Minibinder design against a Streptomyces MGMT family protein

The target was an MGMT family protein from an unclassified Streptomyces, possibly a single domain of it.

Target sequence: MNYPVFNWNVLSGLAKQLNGTRKDWTELHTLLGAVPAGRWTTYGDVAAVIGSHAVPVGSHLSTCGQCPSPWRVLNAAGRVSNGFQWAGHTRTDTPAEILGTEGVYFNGAVADADKRLGPDALRQLLNV

Starting binder: MSDEELLEYAIEGTEEFKAQGRHLEHYADLDDILEALRSMLSAVREGRTDYPKSVIAYLRRKLQ

Modelled complex:
Amino acid sequence: MNYPVFNWNVLSGLAKQLNGTRKDWTELHTLLGAVPAGRWTTYGDVAAVIGSHAVPVGSHLSTCGQCPSPWRVLNAAGRVSNGFQWAGHTRTDTPAEILGTEGVYFNGAVADADKRLGPDALRQLLNV
Amino acid sequence: MSDEELLEYAIEGTEEFKAQGRHLEHYADLDDILEALRSMLSAVREGRTDYPKSVIAYLRRKLQ
């Protein structure tokens, strides 16, 4: 095969392209502000509600200091994302630690599935 | 390469990185990337145009 190499740099650039050009994140901020303490959701669940994808949602959460409760957003497996970071890198506590104080139990690295809010539950929060 | 072939190649390459246990430091995990690529591939196969063309242009630039 003489195809060009699909290397780490190509993959990183692909992730940036998938991030898109969305400028208005008001709906995300409103939605995350409605997620109560003791509950969690996923990047994909949020994306389904706001008309986005998990990649740009995750990228925005990692860079926007105005996002409410970024620690309540986990990956689809119910784990803290390997890419998680606090905007501005000013904190050292982890989402699992904070969720634990809010009553979300972890079994190993996986958050209590009974506390997850899927897309329908998230939409119901917005209708209050 | 066609848009379909570019997306298939990108999916295969991303799956290979996932199998190696790798992850992107600043982005959603590789499963999220695969979901997005598979959604785009489905759109291309169905003749839909509601997928980000900038991703195709990027892949074409890097993989041709």

All structures and binding effects described here were predicted by computation rather than measured in a laboratory.

Variant 1. The model suggested that Ala10Leu/His23Ala/Tyr58Phe lowered affinity. Binder Ala10 had touched target Phe6, His23 had touched target Asn82, and Tyr58 had hydrogen-bonded to the backbone of target Val10. Phenylalanine lacks the hydroxyl for that bond, a possible cost, but the variant could not be placed reliably.

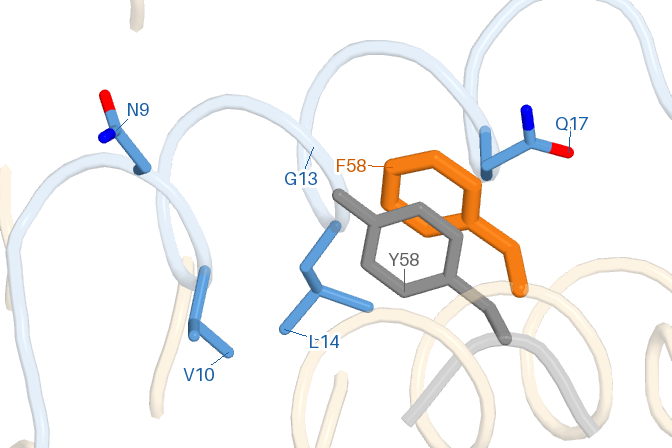
Tyr58Phe near target Val10, Gly13, Leu14 and Gln17, with the old side chain gray, the new one orange and target residues blue. Here and below, any dashes link polar atoms that lie close in one sampled model; some don't hold up in repeat predictions, and the text doesn't count them.

Variant 2. Following Leu37Asn/Val55Asp/Lys62Met, predicted binding was impaired, and the binder's position became uncertain. Leu37 had rested against target Leu14, Val55 against target Gln17 and Leu18, and Lys62 against target Val10. Polar groups probably suited the two leucines poorly.

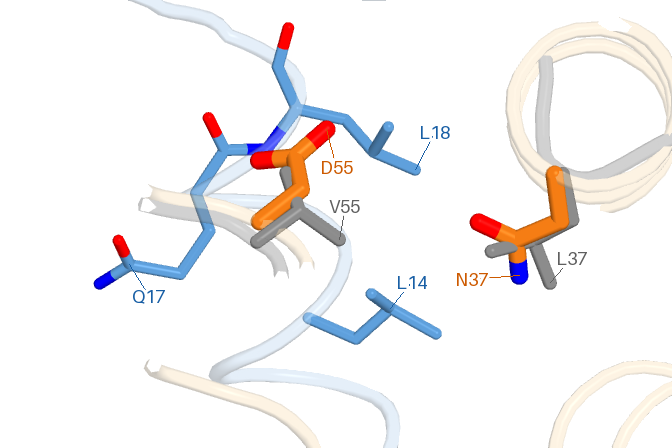
Val55Asp and Leu37Asn overlaid on the parent pose, near target Leu14, Gln17 and Leu18.

Variant 3. Leu24Tyr/Asp29Pro/Ile33Trp rendered the binder less potent in the prediction. Leu24 had contacted target Trp8 and Leu11, Ile33 had met target Leu11 and Leu18, and Asp29 had grazed target Asn75. Bulky rings or a stiffer loop may have spoiled the fit, though no dependable pose emerged.

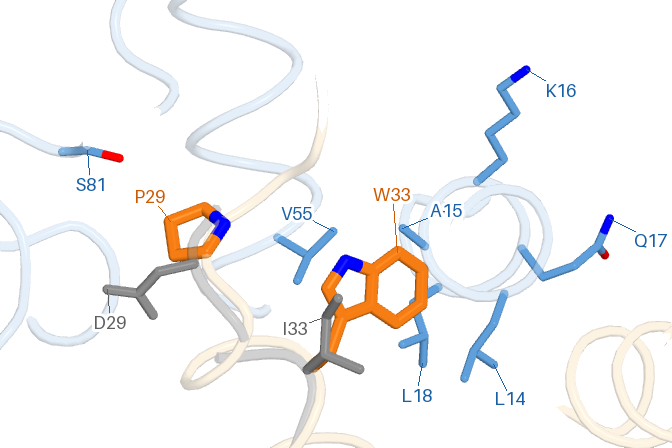
Ile33Trp and Asp29Pro overlaid on the parent pose, near target Leu14, Ala15, Leu18 and Ser81.

Variant 4. With Tyr58Phe/Leu59Ala/Lys62Ile, the binder's modelled hold loosened. These helix 3 substitutions removed the tyrosine hydroxyl, shortened a side chain touching target Leu14 and replaced one touching target Val10. The complex was too uncertain to show which mattered.

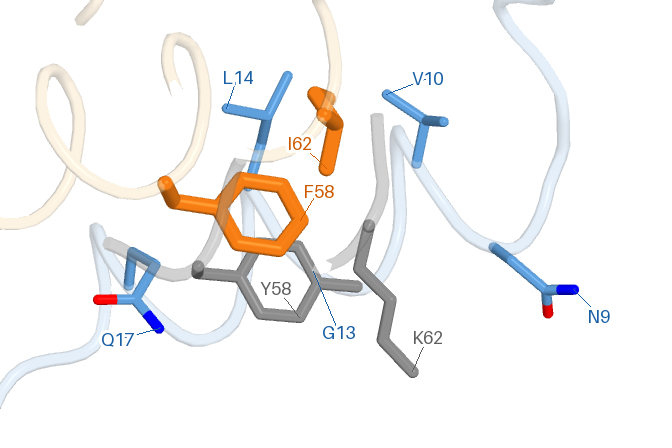
Tyr58Phe and Lys62Ile near target Val10, Gly13, Leu14 and Gln17.

Variant 5. The model suggested that Tyr9Ala/Phe17Asp/Gln20Ala/Ala36Ile left affinity lower. In helix 1, Tyr9 had engaged target Tyr3 and Pro4, while Phe17 had covered target Phe6, Asn7, Trp8 and Leu11. Ala36 had touched target Leu18, and Gln20 had no stable partner. With no reliable pose, the cause remained open.

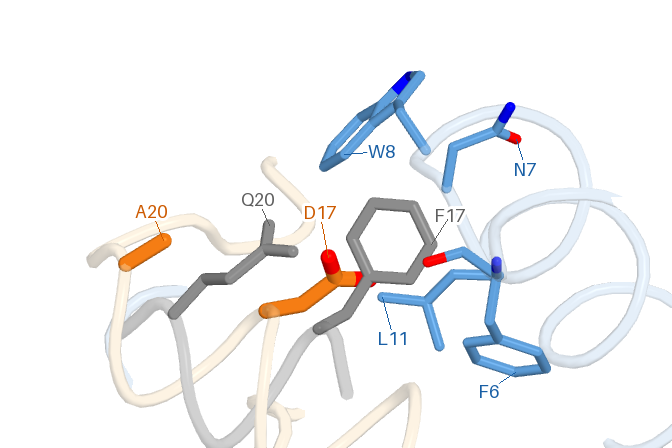
Phe17Asp and Gln20Ala near target Phe6, Asn7, Trp8 and Leu11.

Variant 6. Following Thr14Phe/Phe17Leu/Glu25Ala, computed binding was weaker and the placement doubtful. Thr14 and Phe17 had shared target Leu11, whereas Glu25 made no lasting contact. Moving the aromatic bulk one helical turn may have crowded that leucine.

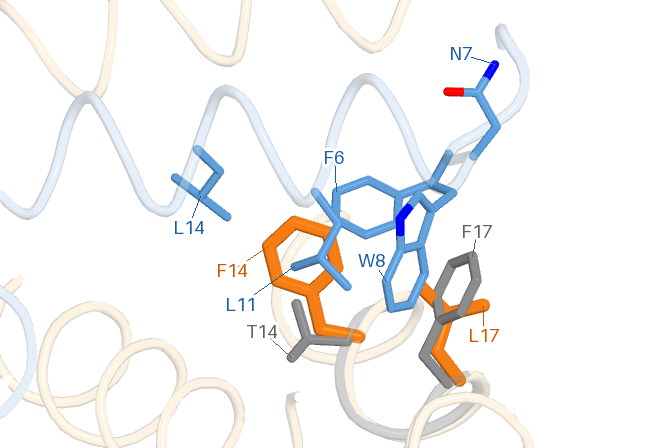
Phe17Leu and Thr14Phe overlaid on the parent pose, near target Phe6, Trp8 and Leu11.

Variant 7. Tyr9Leu/Leu59Phe was predicted to make the binder less potent. Leucine could not reproduce the hydrogen bond from Tyr9 to the backbone of target Pro4, and phenylalanine added bulk beside target Leu14. No trustworthy structure distinguished these effects.

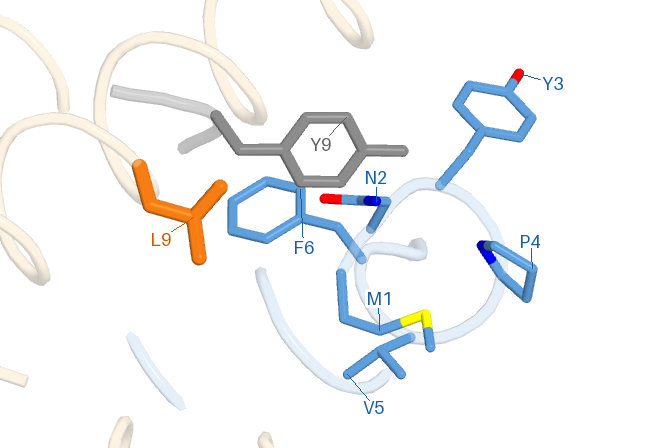
Tyr9Leu near target Tyr3, Pro4 and Phe6.

Variant 8. With His26Gln/Ser54Asp, the predicted hold tightened, and this became the parent sequence. Loop residue His26 had brushed target Ser62 and Gln85, while Gln26 found no steady partner. Asp54 grazed target Gln17, as serine had. Binder Ala36 gained contact with target His53, but the contacts did little to explain the improvement.

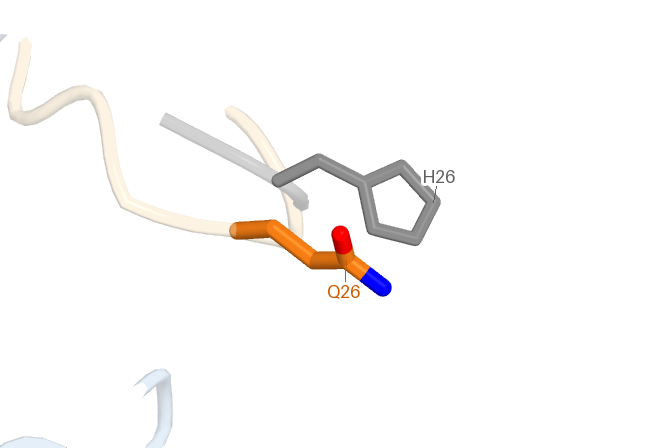
His26Gln with the earlier binder overlaid on the new pose, and no target residue near enough to draw.

Variant 9. The model suggested that Tyr9Ala/Phe17Glu/His23Lys/Ala36Met raised affinity greatly, and all four were carried forward. Glu17 gave up target Phe6 and Asn7 but stayed against target Trp8 and Leu11, adding a hydrogen bond to the Trp8 backbone. Ala9 lost the bond to target Pro4, Lys23 only skimmed target Trp8, and Met36 kept target Leu18 but not His53. The binder shifted, so that Gln26 bonded to target Asn19 and Ser59, while Leu37 and Val55 left target Leu14 and Leu18. The new polar anchors may have helped, though no substitution was isolated.

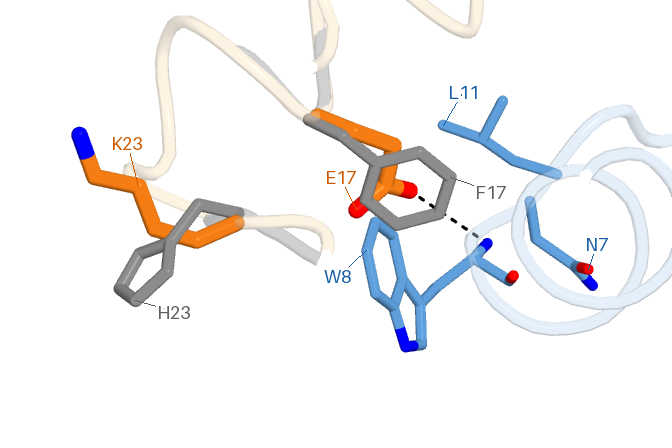
Phe17Glu and His23Lys near target Asn7, Trp8 and Leu11, with the earlier binder overlaid on the new pose.

Variant 10. Following Glu17Phe/Asp29Thr/Tyr58Thr, predicted binding was severely impaired. Phe17 regained its broad contact but lost the bond to target Trp8, and Thr29 lost the bond Asp29 had made to target Asn75. Tyr58 had lain along target Val10, Gly13, Leu14 and Gln17, bonding to the Val10 and Leu14 backbones, whereas Thr58 only bonded to target Gln17. The pose moved, and new contacts elsewhere apparently did not compensate.

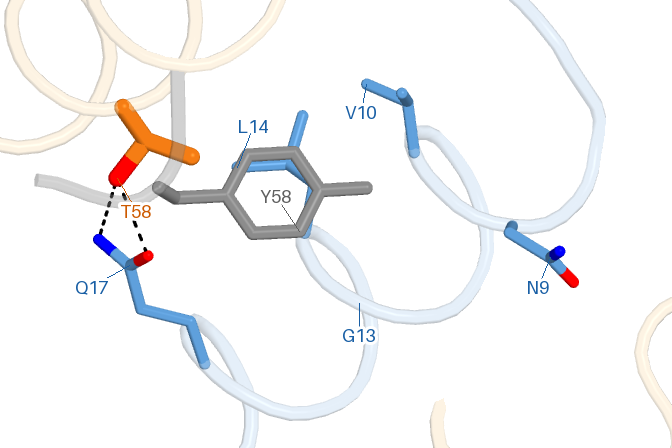
Tyr58Thr near target Val10, Gly13, Leu14 and Gln17.

Variant 11. Glu12Ala/Tyr27Gln rendered the binder far less potent in the model. Glu12 had no steady partner, but loop residue Tyr27 had sat among target Tyr43, Gly58, Leu61, Ser62, Ser81 and Phe84, with hydrogen bonds to target Ser81 and Gln85. That pocket may have been disturbed, although the variant could not be positioned convincingly.

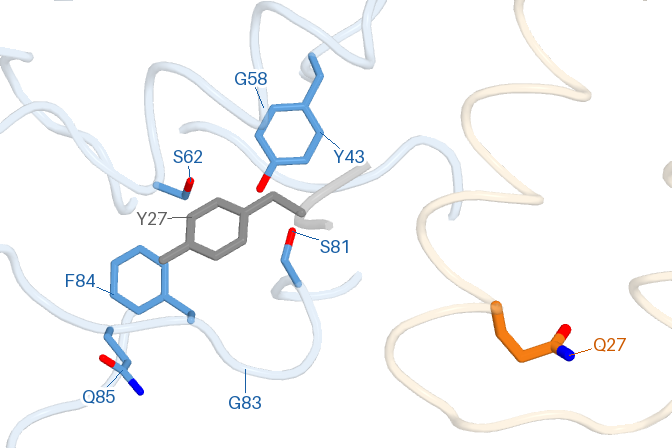
Tyr27Gln overlaid on the parent pose, near target Tyr43, Gly58, Ser62, Phe84 and Gln85.

Variant 12. With Tyr27Phe/Asp32Tyr/Tyr58Arg, the computed hold loosened sharply and the pose became unreliable. Phe27 lacked a polar tip for the pocket, and Tyr32 replaced a small acid that had bonded to the backbone of target Ala76. Arg58 put a flexible, charged chain on the largely nonpolar surface around target Leu14. Any of these could have contributed.

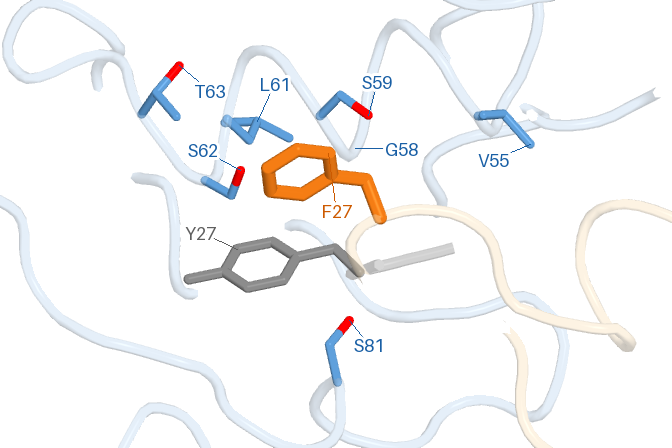
Tyr27Phe overlaid on the parent pose, near target Gly58, Leu61, Ser62 and Ser81.

Variant 13. The model suggested that Tyr58Phe/Arg61Glu left affinity much lower. Phe58 still lay against target Gly13, Leu14 and Gln17, but lost target Val10 and both backbone hydrogen bonds. Glu61 lost the bond Arg61 had made to target Gln17. Helix 3 therefore seemed to need polar anchoring as well as the ring.

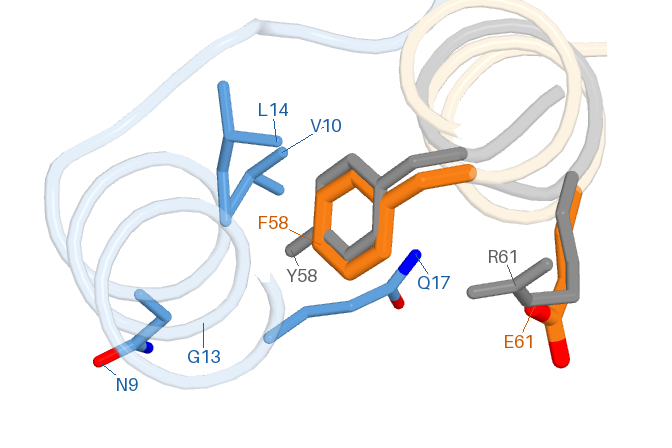
Tyr58Phe and Arg61Glu near target Val10, Gly13, Leu14 and Gln17.

Variant 14. Following Glu17Met/Met36Glu/Pro52Ala/Lys62Met, predicted binding fell steeply, with no dependable placement. Methionine was ill suited to replace the bond from Glu17 to target Trp8, and Glu36 brought charge beside target Leu18, both plausible costs. Pro52 and Lys62 had contacted target His53 and Val10.

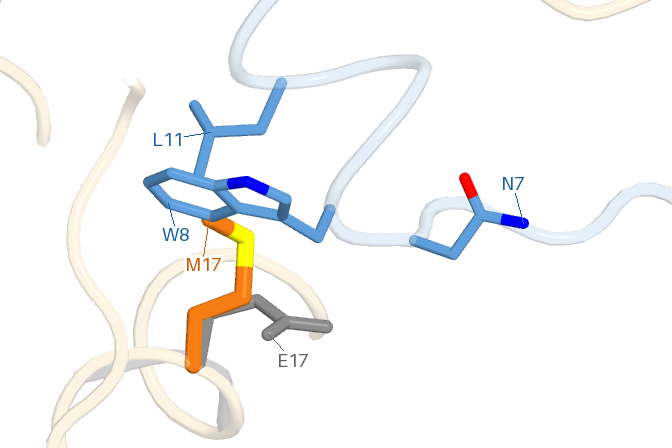
Glu17Met overlaid on the parent pose, near target Asn7, Trp8 and Leu11.

Variant 15. Glu17Leu/Arg22Gln/Asp29Glu was predicted to make the binder far less potent. Leu17 could not hydrogen-bond through its side chain, Gln22 shortened a residue touching target Trp8, and Glu29 lengthened the acid bonded to target Asn75. The uncertain complex left their separate effects unknown.

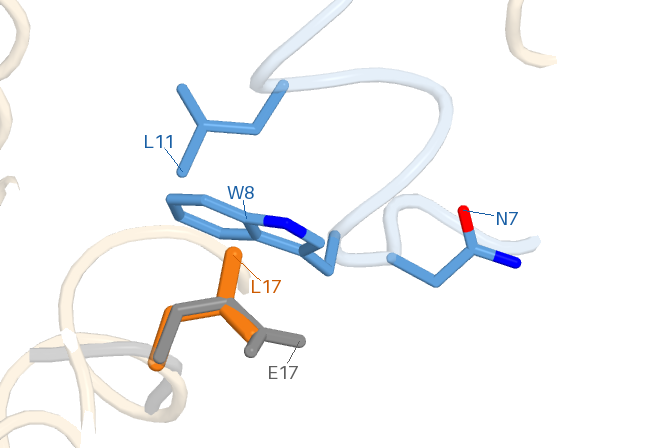
Glu17Leu overlaid on the parent pose, near target Asn7, Trp8 and Leu11.

Variant 16. With Glu17His/Gln26Gly/Tyr27Gln, the modelled hold tightened, giving a new parent sequence. His17 bonded to the backbones of both target Phe6 and Trp8. Gly26 gave up the bonds to target Asn19 and Ser59, but Gln27 kept most of the pocket contacts, adding a hydrogen bond to target Tyr43 and bonds from its own backbone to target Gly58 and Ser62. Binder Asp29 and Asp31 gained bonds to target Ser81 and Asn75, respectively. Since Tyr27Gln had fared badly in variant 11, its effect seemed to depend on context, perhaps on the flexibility of Gly26.

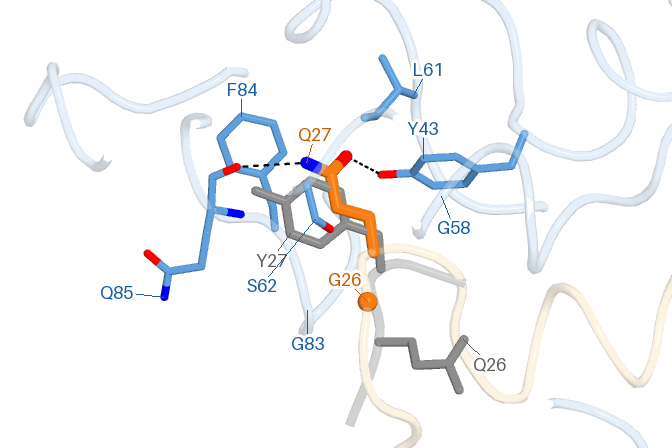
Tyr27Gln and Gln26Gly near target Tyr43, Gly58, Leu61, Ser62 and Phe84.

Variant 17. The model suggested that Ala9Arg/Glu12Gln/Asp32Ser lowered affinity greatly. Arg9 reached target Tyr3, which Gln12 no longer brushed. Ser32 touched target Val55 instead of Ala54 and Asn75, and lost the bond to target Ala76. The binder shifted and Gln27 lost its bonds to target Tyr43 and Gly58, suggesting that Asp32 may have helped seat the loop.

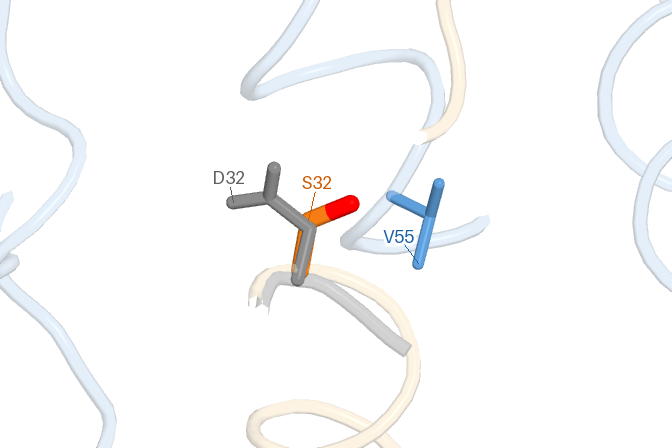
Asp32Ser near target Val55, with the earlier binder overlaid on the new pose.

Variant 16 was the best design overall, with a confidently modelled interface and far stronger predicted binding than the start. It carried Tyr9Ala/Phe17His/His23Lys/His26Gly/Tyr27Gln/Ala36Met/Ser54Asp.

Final binder: MSDEELLEAAIEGTEEHKAQGRKLEGQADLDDILEMLRSMLSAVREGRTDYPKDVIAYLRRKLQ

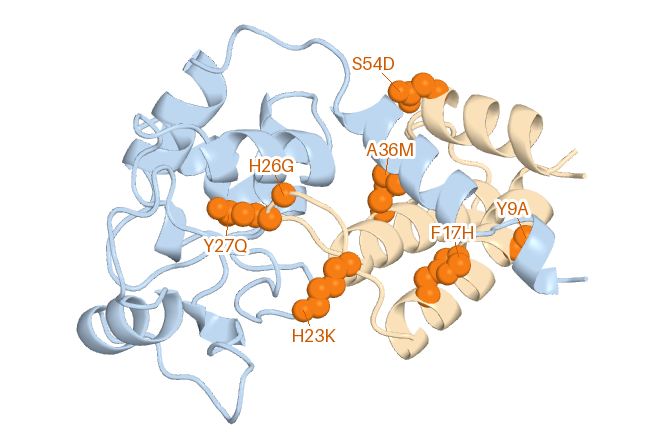
The final complex, with the target pale blue, the binder pale orange and side chains differing from the start as orange spheres.

The predictions favored hydrogen bonds arranged around a nonpolar patch, although every substitution was tested in combination. At binder position 17, they favored histidine or glutamate, able to lie against target Trp8 and Leu11 while bonding to the backbone. On helix 3, they favored Tyr58 along target Val10 to Gln17, supported by Arg61. In the loop, they favored a polar-tipped residue 27 in the pocket of target Tyr43 and Phe84, best as glutamine alongside Gly26 and His17. Aspartates 29, 31 and 32 engaged the target loop around Asn75, and Glu35 paired with target Arg116. Nonpolar Leu30, Met36, Val55, Leu59 and Leu63 covered target Phe6, Trp8, Leu11, Leu14 and Leu18. The predictions disfavored variants that put acids beside those target leucines, returned position 17 to a nonpolar residue, or replaced Asp29, Asp32, Tyr58 or Lys62.